Antibody Fv variants against a peptidylprolyl isomerase from Dikarya

Target peptidylprolyl isomerase: MLVQGVTVDIFEHGDREHYPKKNDIIVIHYDGFLLDPTQPDSKGSKVDSSHDRNEPFRTPICVGKVIKGWDEGIPQLSKGSKARLTITPDYGYGSRGFPPVIPPNASLIFDVELLDIK

Starting heavy (HC) and light (LC) variable domains, each numbered sequentially: VH: EVQLVQSGAEVKKPGSSVKVSCKASGGIFSDYIYSWVRQAPGQGLEWMGAIDAEDGKTNYAQKFQGRVTITADESTSTAYMELSSLRSEDTAVYYCARKAEDSYALEYWGQGTLVTVSS VL: NFMLTQPHSVSESPGKTVTISCTRSSGDIGKYGVQWYQQRPGSAPTTVIYENNKRPSGVPDRFSGSIDSSSNSASLTISGLKTEDEADYYCQSVDPLTFHMVFGGGTKLTVL

Backbone model:
């Protein structure tokens, strides 16, 4: 059985018409967590959130500028979608992690809202 | 003791390339991430990119994407930075630095390598 | 990405206290750690503060770091200023999504 590096669970579909392509600039809100199966929704410690700053994140997509789980997960969302990305370590921060915030071999959950594609 | 020893100063013509070496001692070379940071005369520090010596994965600042290549040679415990299509604005001191294991501090720095690009 | 903004210069008299600010343009400055480097003329930088407020071994305790979440800024505070503290000071942080390191523009500290 093949193990995917990112699983995308869409809570609210967007327009189902406009999907991010390589080099597009996405405009996105996110809440990121360490995956912890013992917690509600498997959400452990909060890693980062664009909502805390009331400022969406903007980035080129599919070009290696962000973690691989985003580059492969976000293009599955149409404009306006709300989704959860569950990301394996290989598609996140790997065996190094991002200490002290993200330990080695951490799986991640990102709840995201794709606001716009430019 | 941790030491990062860089290659000597270089004078280059515009349009050429320069490759600066950074030999690391103290610790296991492949355990660490090495950054390259430059400083033009009278200017601030500018991060150029980094390499994870374990797997060779690189990460470049956008300003240098396409002109910079960072490599690592485990057999000699040496990181390299090559900058191509040199311009007079590339005249700077180039530093290598090793990231701390448990923070994003650049904990150990090389002595710096002056690269002068003159017409 | 983000930017870190520092004042171009600060000055203060020996024995007094100076604070150098570092403001992050986006993202929570305190979450992923702020480093501070001292660079004396002709020398490589050295770390004086890491992870917001920790001192490496050998750095005097008159160097301290702090975070102000409301202004999204970090501060390096140097008390009991000595003439040897005259140097350039850089803040630095990291973007966790891209792994890019970002330096502030640097602050020249003059001790008069």
């Amino acid at each position: 059985m093949l193990v995917q590096g990112v699983t995308v669970d869409i809570f609210e579909h967007g327009d189902r018409e406009h999907y991010p392509k390589k080099n597009d600039i996405i405009v996105i809100h996110y809440d990121g967590f360490l995956l912890d199966p013992t917690q509600p929704d498997s959400k452990g410690s909060k890693v980062d959130s664009s909502h805390d700053r009331n400022e969406p994140f903007r980035t080129p997509i599919c070009v290696g500028k962000v973690i691989k789980g985003w580059d492969e997960g976000i293009p599955q969302l149409s404009k306006g979608s709300k989704a959860r990305l569950t990301i394996t370590p290989d598609y996140g921060y790997g065996s190094r992690g991002f200490p002290p915030v993200i330990p080695p071999n951490a799986s991640l959950i990102f709840d995201v809202e794709l606001l716009d594609i430019k | 003791e941790v030491q990062l020893v860089q290659s000597g100063a270089e004078v280059k013509k515009p349009g050429s390339s320069v490759k600066v070496s950074c030999k690391a001692s103290g610790g296991i070379f492949s355990d660490y991430i090495y950054s390259w940071v430059r400083q033009a005369p009278g200017q601030g520090l500018e991060w150029m990119g980094a390499i994870d010596a374990e797997d060779g994965k690189t990460n470049y600042a956008q300003k240098f994407q396409g002109r910079v290549t960072i490599t690592a040679d485990e057999s000699t415990s040496t990181a390299y930075m090559e900058l191509s299509s040199l311009r007079s604005e590339d005249t700077a001191v180039y530093y290598c630095a090793r990231k701390a294991e448990d923070s994003y501090a650049l904990e150990y720095w090389g002595q710096g390598t002056l690269v002068t690009v003159s017409s | 990405n983000f930017m870190l903004t520092q004042p171009h210069s600060v000055s203060e008299s020996p024995g007094k206290t100076v604070t150098i600010s570092c403001t992050r343009s986006s993202g929570d400055i305190g979450k992923y750690g702020v480093q501070w480097y001292q660079q004396r003329p002709g020398s490589a930088p050295t770390t004086v503060i890491y992870e917001n407020n920790k001192r490496p071994s050998g750095v005097p305790d008159r160097f301290s770091g702090s975070i102000d979440s409301s202004s999204n800024s970090a501060s390096l505070t140097i008390s009991g200023l000595k003439t040897e503290d005259e140097a350039d000071y850089y803040c630095q942080s990291v973007d966790p999504l891209t792994f890019h390191m970002v330096f502030g523009g640097g602050t020249k500290l003059t001790v008069l």

Every structure and ranking here comes from computation rather than experiment.

Q: What follows from changing LC tyrosine 32 to methionine in CDR-L1?

A: The design ranks about level with the start, which remains the parent sequence. Methionine still meets target Val101 but gives up the tyrosine's packing on Phe98 and hydrogen bond to the Val47 backbone. New HC contacts with target Arg96, Phe98 and Pro99 may compensate.

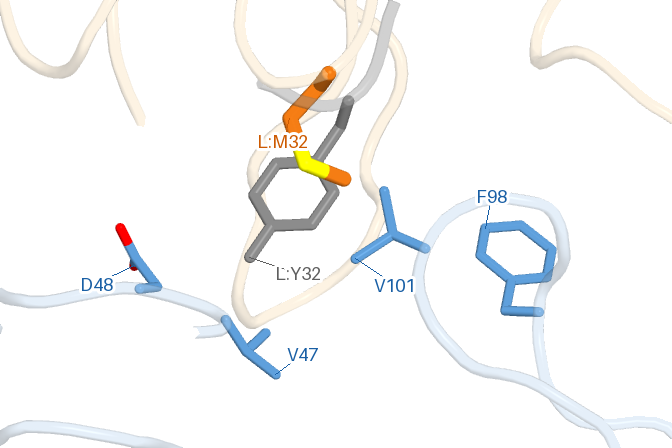
LC tyrosine 32 (gray) to methionine (orange), with target Val47, Phe98 and Val101 in blue. In every panel, a dashed line is a polar contact in that particular model; the text counts only contacts that most of the models share.

Q: How does HC aspartate 52 to glutamine, in CDR-H2, fare?

A: It ranks far lower and is dropped. Aspartate lies against target Arg96 and forms a salt bridge that neutral glutamine cannot make. That loss is a likely cause, though the new complex cannot be modelled reliably.

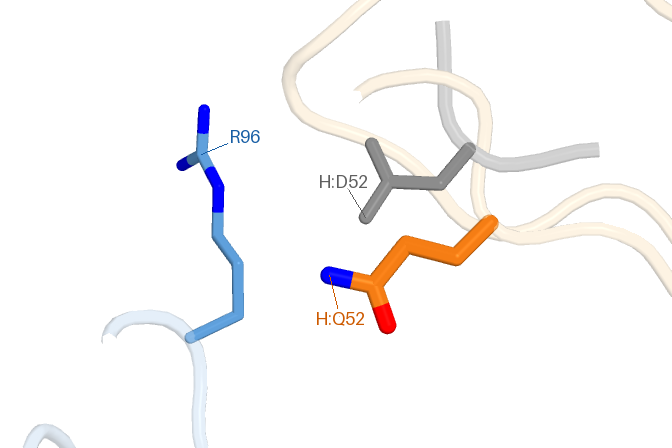
HC aspartate 52 to glutamine, beside target Arg96.

Q: What about HC aspartate 52 to threonine together with LC tyrosine 32 to alanine?

A: The pair ranks lower, so the parent sequence stays. Threonine removes the charge facing target Arg96, and alanine removes the ring against target Phe98 and Val101. Either could matter, and the predicted arrangement is too uncertain to say more.

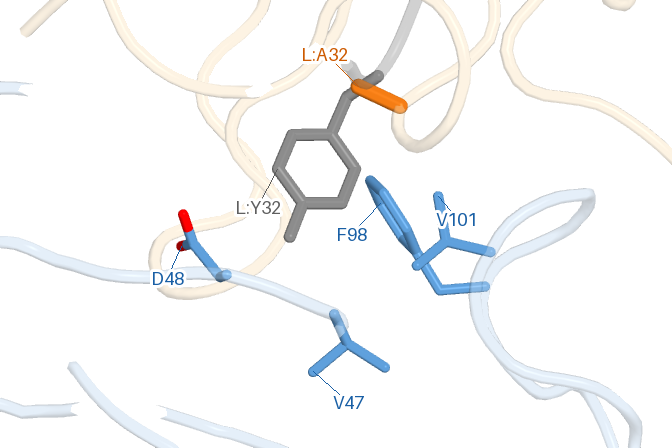
LC tyrosine 32 to alanine, with target Val47, Phe98 and Val101.

Q: In CDR-L3, what comes of combining LC leucine 97 to methionine and LC phenylalanine 99 to methionine?

A: This design ranks far higher and becomes the parent sequence. LC Met97 keeps the leucine's contacts with target Tyr30, Phe57 and Phe110 and also reaches Trp70. LC Met99 rests on target Tyr93 and Phe98, as phenylalanine did. Elsewhere, HC Tyr104 gains contact with target Val101. A longer, flexible side chain at LC 97 plausibly suits the aromatic pocket, but the gain belongs to the pair.

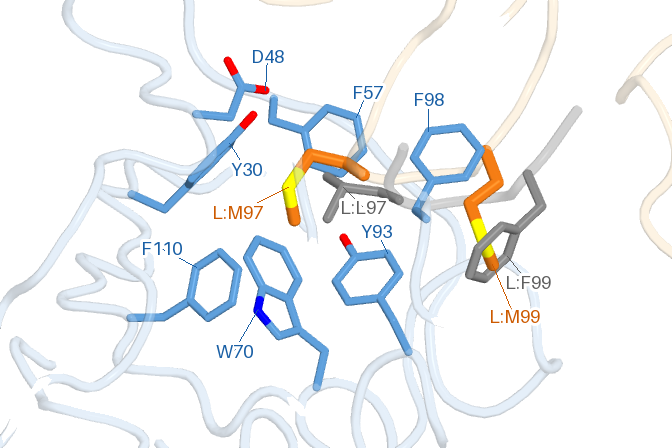
LC leucine 97 and phenylalanine 99 to methionine, among target Tyr30, Phe57, Trp70, Tyr93, Phe98 and Phe110.

Q: Where does LC methionine 97 to tryptophan place the design?

A: Far lower, and methionine stays. Tryptophan touches the same aromatic residues and adds target Val66 and Ile67, while HC Tyr104 loses contacts along target Phe98, Pro99 and Pro100. The rigid ring may shift how the antibody sits, at a cost exceeding the added packing.

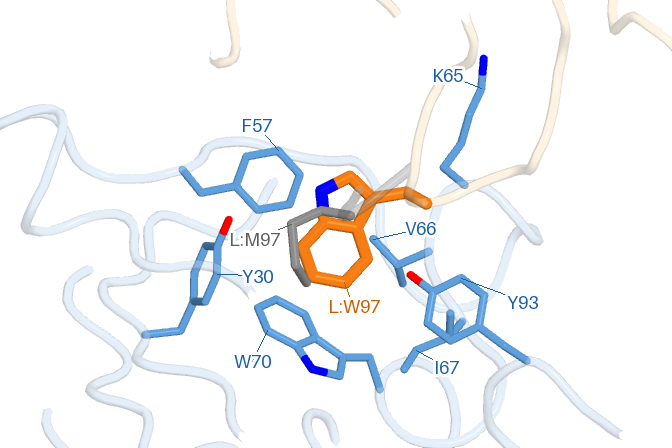
LC methionine 97 to tryptophan, with target Tyr30, Phe57, Val66, Ile67 and Trp70.

Q: What is the effect of HC tyrosine 104 to glutamine in CDR-H3?

A: The design ranks higher, and the substitution is carried forward. Tyrosine covered the target loop from Phe98 to Val101, hydrogen bonding to the backbone at both ends. Glutamine packs only on Phe98 and bonds to the Pro99 backbone. Hydrogen bonds also appear from HC Gln65 to target Lys65 and from LC Tyr32 to target Asp48. A slimmer polar side chain may let the whole interface settle more comfortably.

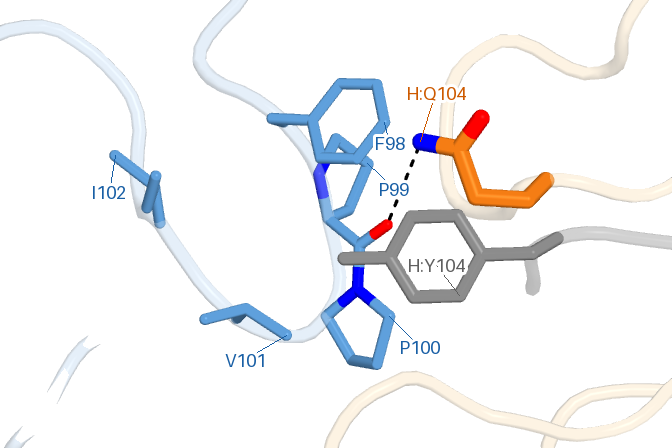
HC tyrosine 104 to glutamine, along target Phe98 through Ile102.

Q: How does LC proline 96 to valine, in CDR-L3, compare?

A: It ranks higher and joins the parent sequence. Valine retains the packing on target Asp48 and Phe98 and the backbone hydrogen bond to Tyr93, and now also leans on Tyr93. LC Tyr32 gains target Phe98 and Pro100 while losing its bond to Asp48. The branched hydrophobic side chain may fill this space better, or the loop may benefit from a freer backbone.

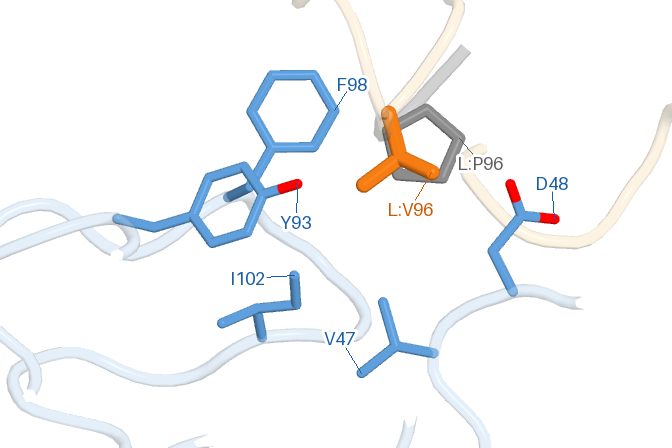
LC proline 96 to valine, with target Asp48, Tyr93 and Phe98.

Q: What does HC aspartate 102 to threonine do in CDR-H3?

A: The ranking hardly moves, and aspartate is kept. Both residues only graze target Pro99, so the charge here probably matters little.

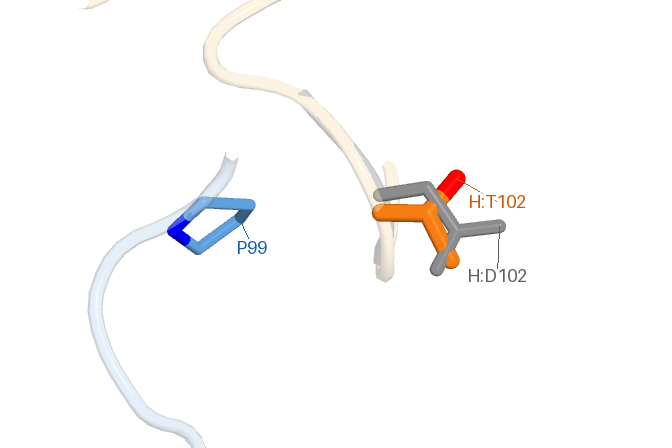
HC aspartate 102 to threonine, near target Pro99.

Q: And HC tyrosine 32 to tryptophan, in CDR-H1?

A: This ranks about the same and is not adopted. Either ring makes only glancing contact with target Arg96, so the extra surface apparently goes unused.

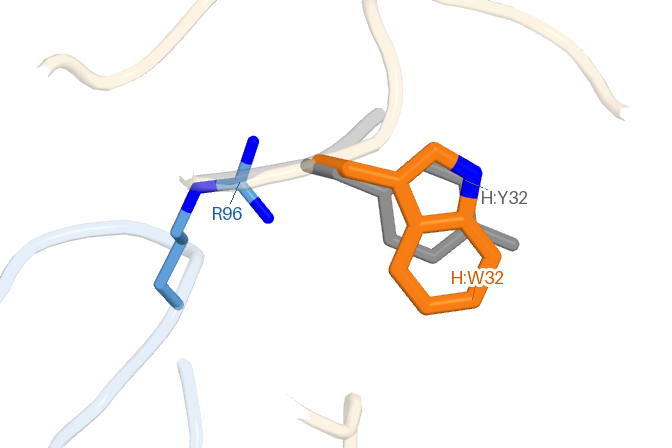
HC tyrosine 32 to tryptophan, near target Arg96.

Q: With HC Gln104 and LC Val96 in place, how does LC methionine 97 to tryptophan fare?

A: It ranks lower than the parent sequence, which stands. Tryptophan again reaches target Val66 and Ile67, but lacks methionine's contact with Asp48, and hydrogen bonds rearrange around target Lys46, Val47 and Lys65. A drop in both backgrounds suggests that the ring's size or shape suits the pocket poorly.

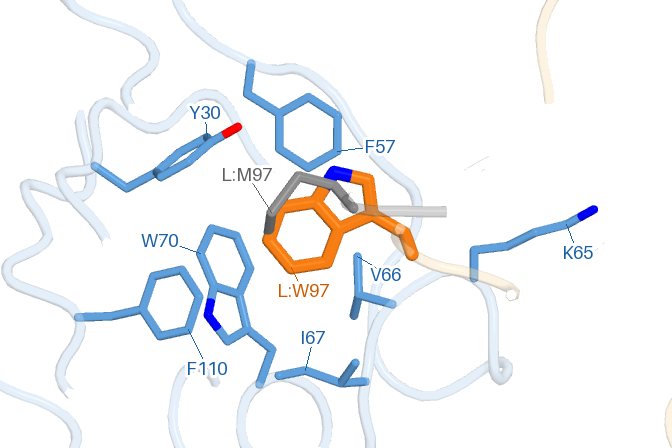
LC methionine 97 to tryptophan, with target Tyr30, Phe57, Val66, Ile67, Trp70 and Phe110.

Q: What follows from HC isoleucine 33 to valine in CDR-H1?

A: The design roughly ties with the parent sequence, and isoleucine remains. Valine is one carbon smaller yet still lies against target Arg96, which seems sufficient.

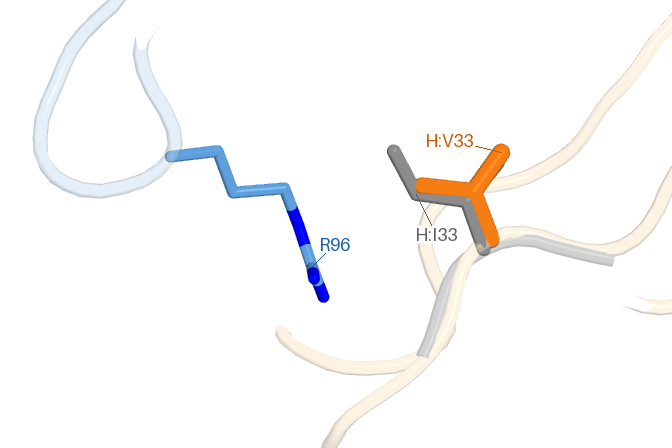
HC isoleucine 33 to valine, beside target Arg96.

Q: How do LC tyrosine 32 to phenylalanine and LC methionine 99 to histidine do together?

A: They rank lower, and neither is kept. Lacking the hydroxyl, LC Phe32 makes no bond to the target Val47 backbone; it also leaves Phe98 and Pro100, touching Asp48 and Val101. LC His99 still meets target Tyr93 and Phe98 but brings a more polar group to them. Either the lost contacts or that polarity could be responsible.

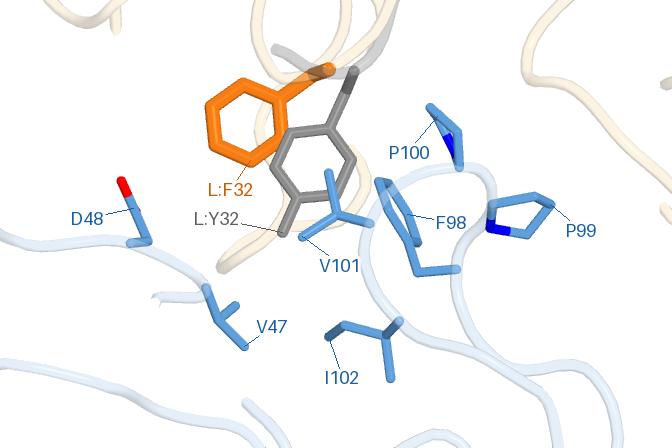
LC tyrosine 32 to phenylalanine, with target Val47, Asp48, Phe98, Pro100 and Val101.

Q: What about HC isoleucine 33 to valine with LC methionine 99 to phenylalanine?

A: The ranking is essentially unchanged, and the parent sequence stays. HC Val33 still touches target Arg96. LC Phe99 adds target Val66 and Ile67 to Tyr93 and Phe98, without evident benefit. Since the valine alone was neutral, LC 99 appears to accept either residue. This hints that LC Met97 drove the earlier paired gain, although it was never introduced alone.

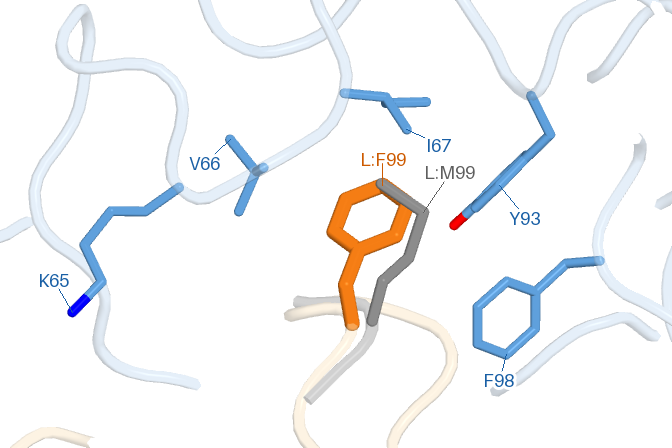
LC methionine 99 to phenylalanine, with target Val66, Ile67, Tyr93 and Phe98.

Q: Where does a design with HC isoleucine 33 to threonine and LC tyrosine 32 to lysine rank?

A: Lower, so both are set aside. HC Thr33 scarcely reaches target Arg96, where isoleucine packed. LC Lys32 keeps the bond to the target Val47 backbone and forms a salt bridge with Asp48, but abandons Phe98, Pro100 and Val101. The new charge pair seems not to repay the lost packing, though the substitutions cannot be judged separately.

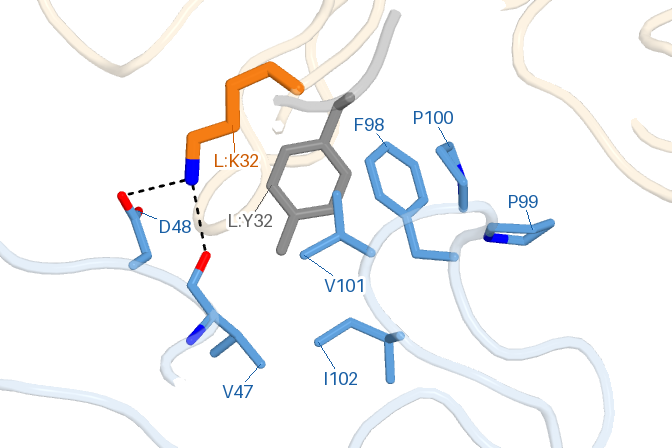
LC tyrosine 32 to lysine, with target Val47, Asp48, Phe98, Pro100 and Val101.

The best design overall carries HC tyrosine 104 to glutamine, LC proline 96 to valine, LC leucine 97 to methionine and LC phenylalanine 99 to methionine. It ranks far higher than the start, and its interface is predicted with confidence.

Final sequence: VH: EVQLVQSGAEVKKPGSSVKVSCKASGGIFSDYIYSWVRQAPGQGLEWMGAIDAEDGKTNYAQKFQGRVTITADESTSTAYMELSSLRSEDTAVYYCARKAEDSQALEYWGQGTLVTVSS VL: NFMLTQPHSVSESPGKTVTISCTRSSGDIGKYGVQWYQQRPGSAPTTVIYENNKRPSGVPDRFSGSIDSSSNSASLTISGLKTEDEADYYCQSVDVMTMHMVFGGGTKLTVL

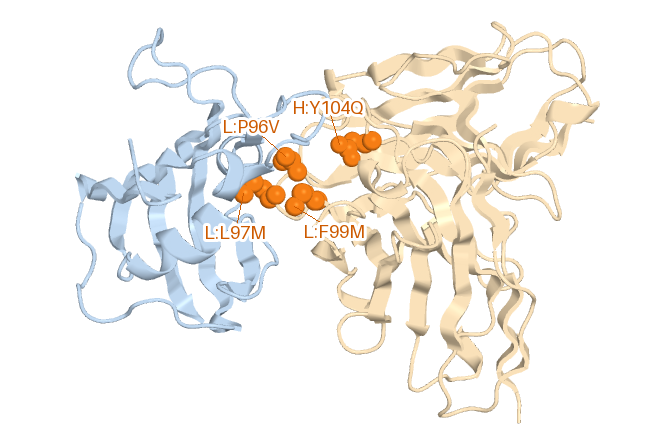
The final complex, with the target pale blue, the binder pale orange and side chains that differ from the start as orange spheres.

The predictions favor a hydrophobic CDR-L3 against the target's aromatic residues: flexible methionine at LC 97 among target Tyr30, Phe57, Trp70 and Phe110, with valine at LC 96 and methionine or phenylalanine at LC 99 against target Tyr93 and Phe98. Along the target loop from Phe98 to Val101, they prefer glutamine to tyrosine at HC 104. LC Tyr32 links that loop to the target Val47 backbone, though methionine ranks similarly in the starting background. Target Arg96 is best met by acidic HC Asp52, joined in the final model by HC Glu54, with isoleucine or valine at HC 33 alongside.

The same predictions argue against removing the charge at HC 52 or placing tryptophan at LC 97. Less certainly, because they appear only in pairs, they disfavor threonine at HC 33, histidine at LC 99, and alanine, phenylalanine or lysine at LC 32.